# Fitting a nanobody to the side of a cupin domain

This site on a cupin domain-containing protein from the Terrabacteria group posed a problem of mixed chemistry. Aromatic and aliphatic side chains lay among amides, charges and backbone groups, so a binder had to cover greasy surface without leaving polar atoms buried and unpaired. All structures and binding outcomes here were computed, and none was measured.

Target: MMFKKIIIPKEELQFRQDGFDNKYLINEGSRAIGLFAISKNQEIPAQISAQDVCFFIIEGNIEVMLDDKNFNMKEGELLLIPKQTAYTVKMIEDTKFLTVRM

Starting nanobody: EVQLVESGGGLVQTGGSLRLSCTASGSILKFSTMGWYRQVPGTQYELVAGIDFFGVTTYEDSVKGRFTISRDNAKNTLYLQMNSLKPEDTGMYYCAGKRGGRAPESWGQGTQVTVSS

Numbering is sequential along each chain and follows no antibody scheme. In the starting model, CDR1 placed L29 against target F20 and Q42, S32 against target P45, and K30 in a salt bridge with target E43. CDR2 contributed F53, F54 and V56. Each round was built on the best design so far and compared with it.

## CDR2 and the target's strands

Round 1 substituted F to L at position 53, which reduced predicted affinity. The binder's ring had rested on target F20, I44 and P45, and the variant could not be placed reliably. Leucine is hydrophobic but smaller and not flat, so it may have covered this patch poorly.

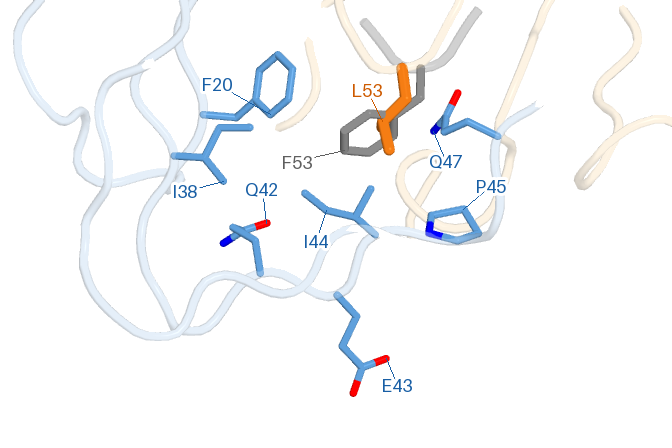
F to L at position 53 near target F20, I44 and P45, with the old side chain gray, the new one orange and target residues blue. Here and below, any dashes link polar atoms that lie close in one sampled model; the discussion ignores those that don't recur across predictions.

Round 2 combined D to S at position 52 with F to P at position 54, and the prediction made the binder worse at holding the target. Binder D52 had only grazed target R101, but F54 had packed against target F36, Q47 and F97 while its backbone hydrogen-bonded to N22 and Y24. No dependable pose emerged. Proline removes both the aromatic ring and the backbone NH, making it the likelier culprit, though neither change was tested alone.

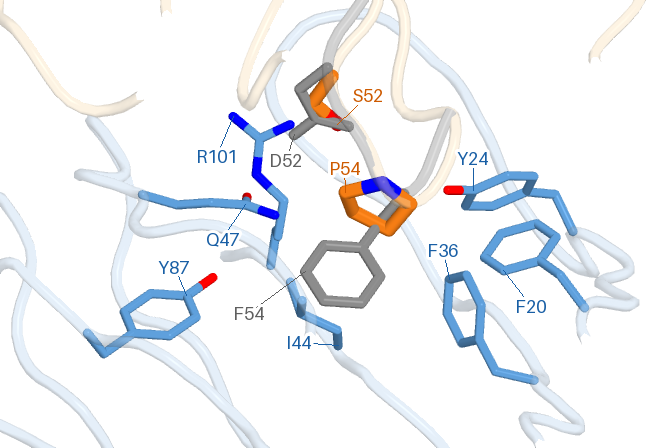
D to S at position 52 and F to P at position 54, with target Y24, F36, Q47 and R101.

With G to T at position 55 and V to I at position 56, round 3 appeared in the model to bind more tightly. Glycine had scarcely reached target Y24 and N27, whereas threonine hydrogen-bonded to target N22. Isoleucine kept valine's packing on target Y24 and R101. Either the new bond or the extra bulk could have helped, and both substitutions were carried forward.

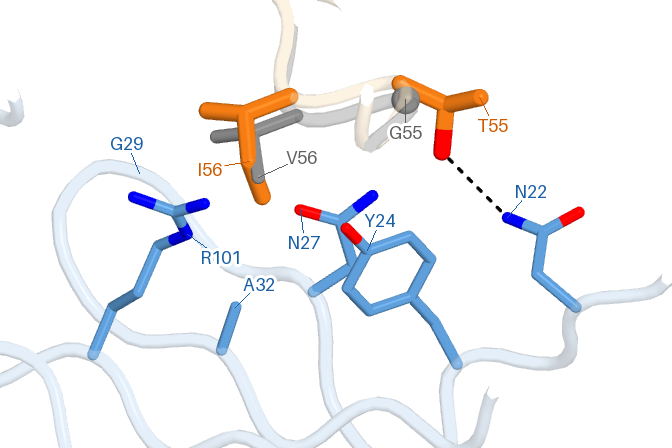
G to T at position 55 and V to I at position 56, with target N22, Y24 and R101.

Carrying F to V at position 53 and I to E at position 56, round 4 was expected to attach far less firmly. Binder F53 had covered target F20, Q42, I44 and P45, and I56 had lain on target Y24 and R101. The variant had no convincing placement. Glutamate might in principle pair with that arginine, but lost hydrophobic surface probably outweighed any attraction.

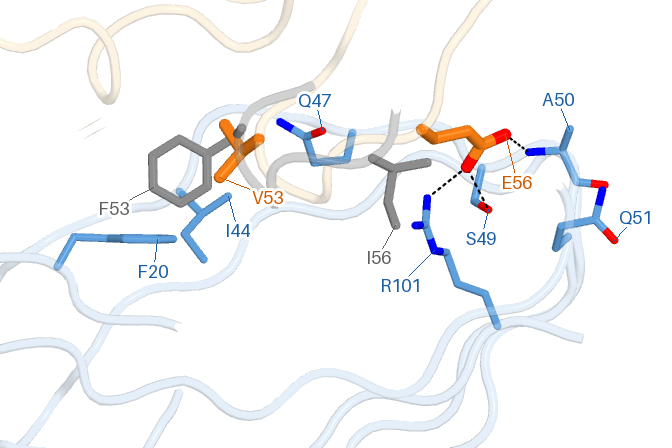
F to V at position 53 and I to E at position 56, with target F20, I44 and R101.

## CDR1 and CDR2 around target F20

The round 5 substitution, L to P at position 29, sharply reduced predicted affinity. Leucine had leaned on target F20 and Q42, and the complex became uncertain without it. Proline's shorter reach and constrained backbone were both plausible causes.

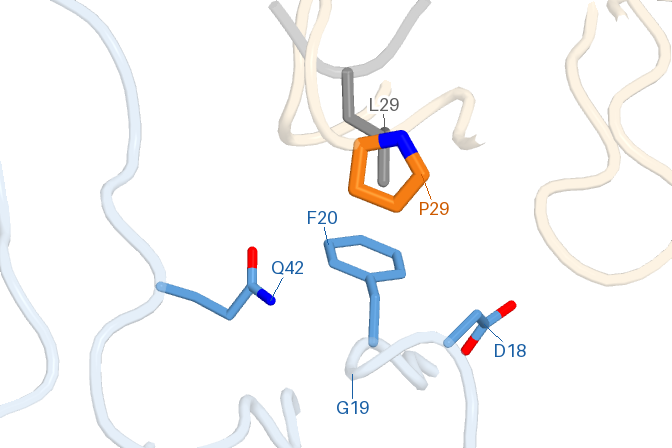
L to P at position 29, with target F20 and Q42.

In round 6, L to I at position 29 and S to Y at position 32 made the binder much worse at holding the target, according to the prediction. The resulting pose was unreliable. Isoleucine's earlier branching may have spoiled the fit on target F20 and Q42, or tyrosine may have crowded target P45, where the small serine had sat.

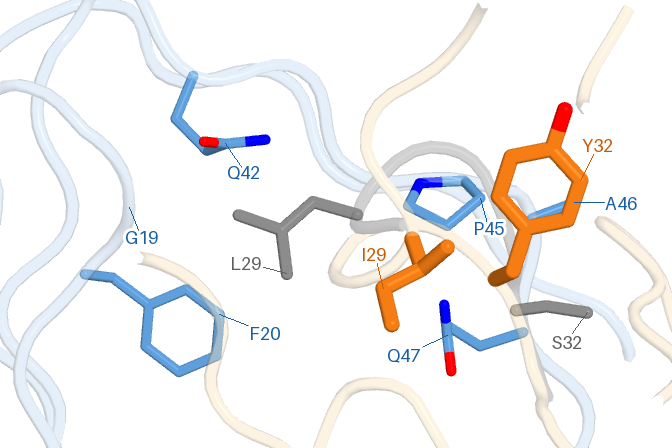
L to I at position 29 and S to Y at position 32, laid onto the earlier design's pose beside target F20, Q42 and P45.

With T to E at position 55, the round 7 binder appeared in the model to bind about as tightly. Glutamate preserved the hydrogen bond to target N22, suggesting that different polar side chains could serve this amide. Elsewhere, a salt bridge that binder D52 had by then formed with target R101 was lost. Threonine was retained.

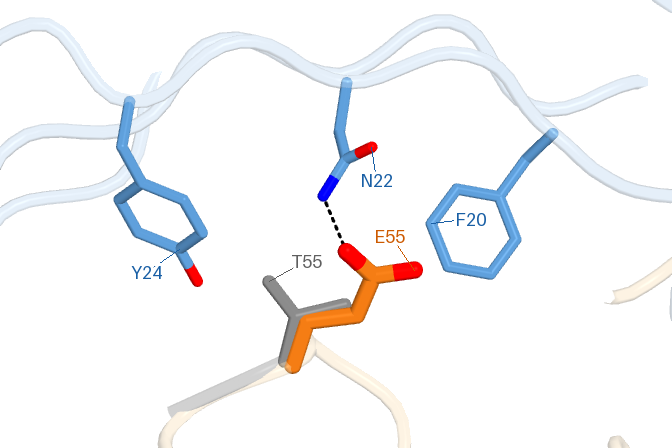
T to E at position 55, with target F20, N22 and Y24.

Round 8 carried F to M at position 53 and was predicted to attach far less firmly. No trustworthy arrangement replaced the ring's contacts with target F20, Q42, I44 and P45. A flexible hydrophobic chain was apparently a poor stand-in for a rigid, flat face.

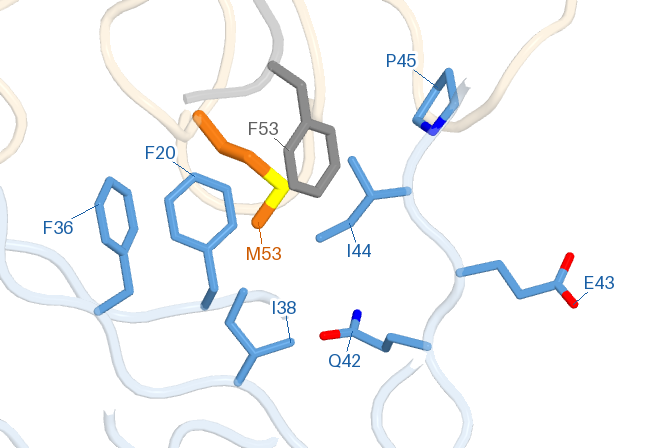
F to M at position 53, with target F20, I38, I44 and P45.

In round 9, the substitution L to T at position 29 greatly lowered computed affinity. The model could not settle on a pose. Threonine is shorter and more polar than leucine, and probably could not reproduce its packing against target F20 and Q42.

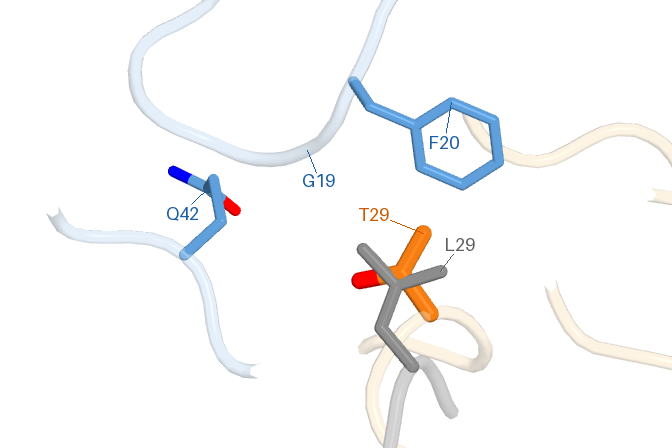
L to T at position 29, with target G19, F20 and Q42.

Round 10 paired L to Y at position 29 with S to R at position 32, and the predicted hold on the target was much worse. Larger side chains now stood where leucine had met target F20 and Q42 and serine had met target P45. Crowding was plausible, but with no reliable structure and two changes, the cause stayed open.

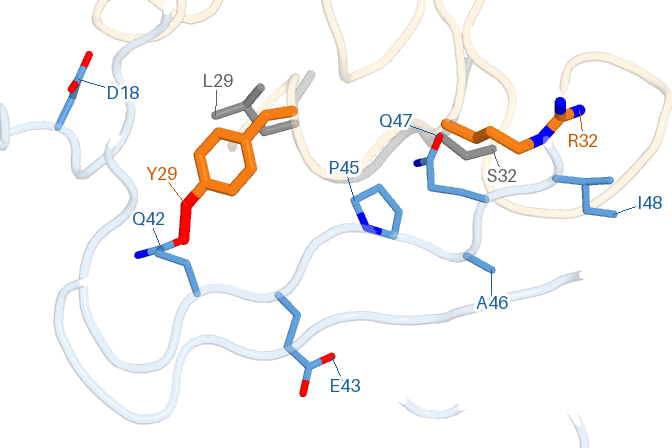
L to Y at position 29 and S to R at position 32, with target Q42, E43, P45 and A46.

With F to H at position 53, round 11 appeared in the prediction to bind far less tightly. Its position on the target was unresolved. Histidine offered a flat ring, but a smaller and more polar one, which presumably suited the nonpolar target residues F20, I44 and P45 less well.

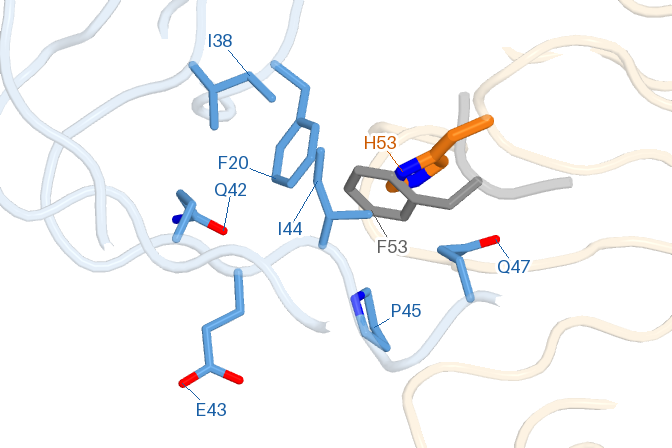
F to H at position 53, with target F20, I44 and P45.

## Along the target's P45 to I48 loop

Carrying G to N at position 101, the round 12 binder was expected to attach more firmly. This CDR3 glycine had made no consistent contact, while asparagine lay against target I48. In CDR2, F53 gained target I38, and F54 gained target I44 and recovered its backbone hydrogen bond to target N22. Binder D52 and I56 lost their contacts with target R101. The benefit may therefore have come partly from a resettling of the whole interface. The asparagine was kept.

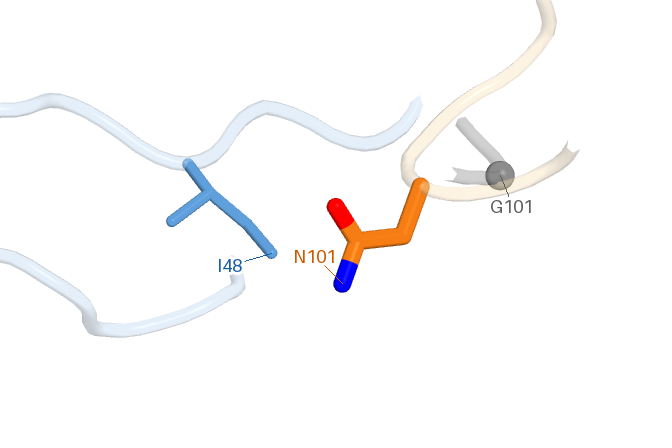
G to N at binder position 101, with target I48.

The round 13 substitutions, S to G at position 32 and N to Q at position 101, strongly reduced predicted affinity. Binder S32 had by now been hydrogen-bonding to the backbone of target A46, using a hydroxyl that glycine lacks. The longer glutamine may also have fitted target I48 poorly. The variant gave no credible pose, and the two effects could not be separated.

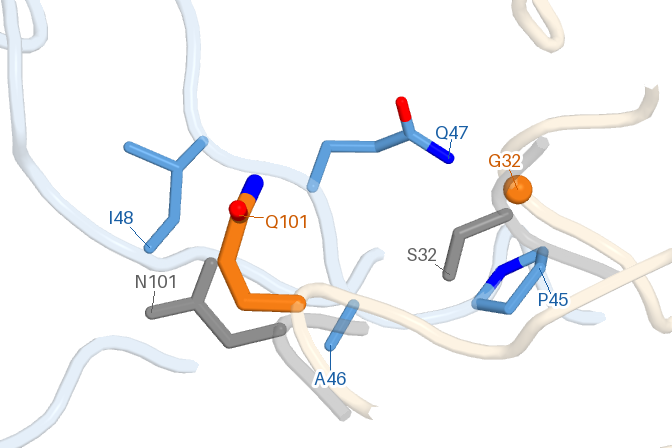
S to G at position 32 and N to Q at position 101, with target P45, A46, Q47 and I48.

According to the round 14 prediction, F to I at position 53 made the binder much worse at holding the target. Phenylalanine had spanned target F20, I38, I44 and P45, and isoleucine left the placement doubtful. Again, hydrophobicity without the broad ring seemed insufficient.

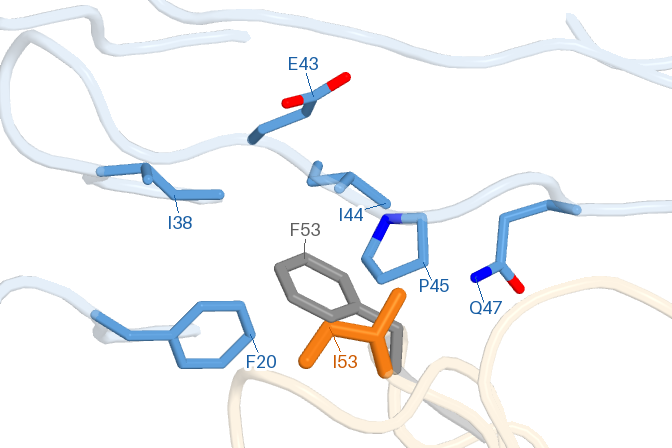
F to I at position 53, with target F20, I38, I44 and P45.

## The contacts flanking binder F53 and F54

With K to Y at position 30 and I to L at position 56, round 15 appeared in the model to bind more tightly. Binder K30 had already lost its starting salt bridge and only brushed target P45, as did the tyrosine. Leucine reached target Y24 and R101, where isoleucine had retained only Y24, and binder G100 gained a backbone-to-backbone hydrogen bond with target A46. Leucine's shape may have suited that surface, but its effect was not isolated. Both substitutions went forward.

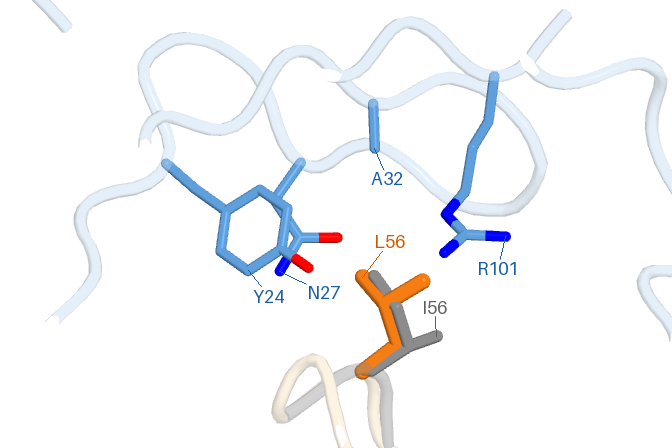
I to L at position 56, with target Y24, N27, A32 and R101.

Carrying L to W at position 29, round 16 was predicted to attach far less firmly. Tryptophan still touched target F20 but gave up Q42. Binder F54 lost its backbone bond to target N22, and the binder's framework residue A74 lost its hydrogen bond and packing with target D18. New contacts from binder S32 to target P45 and binder F54 to target Y87 did not compensate. The bulky indole may have shifted how the nanobody sat.

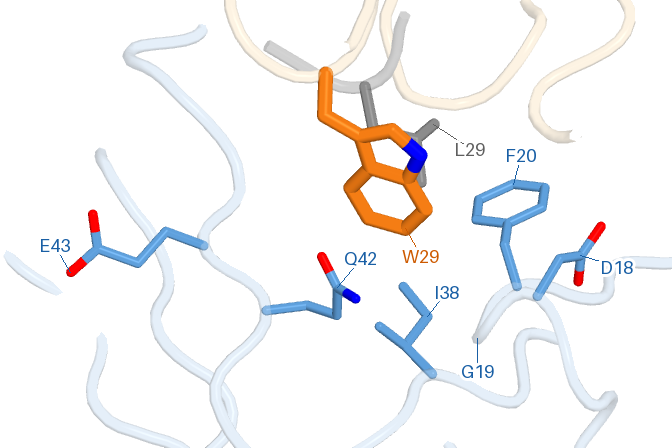
L to W at position 29, with target D18, F20 and Q42.

Round 17 substituted L to V at position 56 and R to L at position 99, which greatly reduced computed affinity. Valine kept target R101 but lost Y24, while either residue at binder position 99 merely skimmed target P45. Also lost were the binder's backbone bonds from F54 to target N22 and from G100 to target A46, along with A74's packing on target D18. Valine had reached Y24 in the starting design, so its shortness alone was not a full explanation, and removing the arginine may have mattered indirectly.

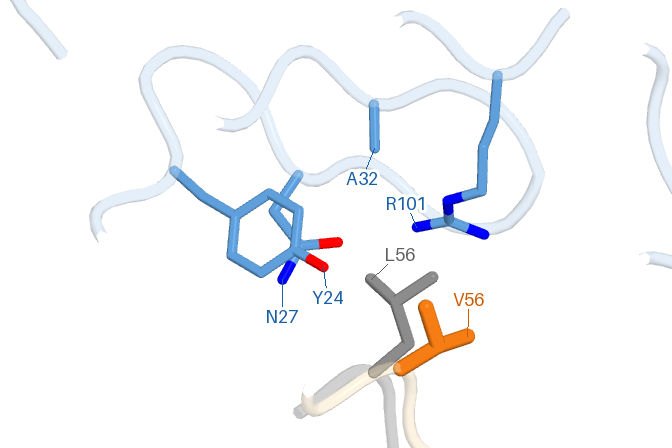
L to V at position 56, with target Y24, N27, A32 and R101.

## The interface as a whole

The best design overall came from round 15 and was predicted to bind far better than the start, with a confidently modelled interface. It carried K to Y at position 30, G to T at position 55, V to L at position 56 (by way of isoleucine) and G to N at position 101.

Final nanobody: EVQLVESGGGLVQTGGSLRLSCTASGSILYFSTMGWYRQVPGTQYELVAGIDFFTLTTYEDSVKGRFTISRDNAKNTLYLQMNSLKPEDTGMYYCAGKRGNRAPESWGQGTQVTVSS

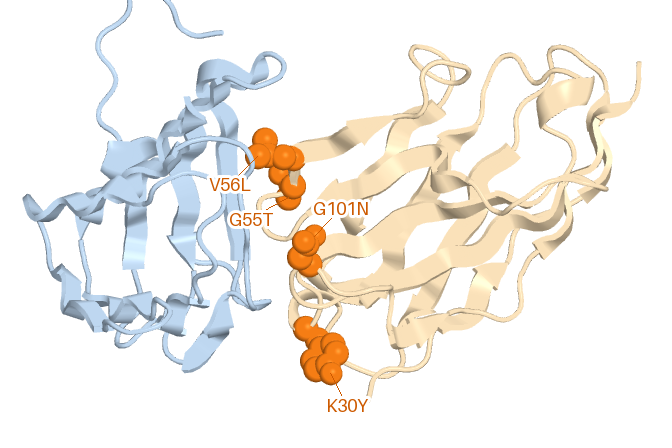
The whole final complex, with the target pale blue, the binder pale orange and the side chains that differ from the start as orange spheres.

The predictions favored an aromatic core in CDR2. Binder position 53 wanted phenylalanine over target F20, I38, I44 and P45, since leucine, isoleucine, methionine and histidine each fared worse alone. Binder F54 lay against target F36, I44, Q47, F55 and F97, with backbone bonds to N22 and Y24, although it was challenged only by proline in a paired change. In CDR1, leucine at position 29 suited target F20 and Q42 far better than proline, threonine or tryptophan.

Around that core, the models favored a polar residue at binder position 55 to bond with target N22, and an aliphatic one at 56, leucine in the best design, against target Y24 and R101. The target's loop was held by binder S32 and the G100 backbone at A46, and by binder N101 at I48, while framework A74 met target D18.

The clearest things to avoid were replacing the binder's ring at 53 and changing the size or shape of its L29. Proline at 54, glutamate at 56, and glycine or bulky residues at 32 also looked unfavorable in the predictions, though only in paired substitutions.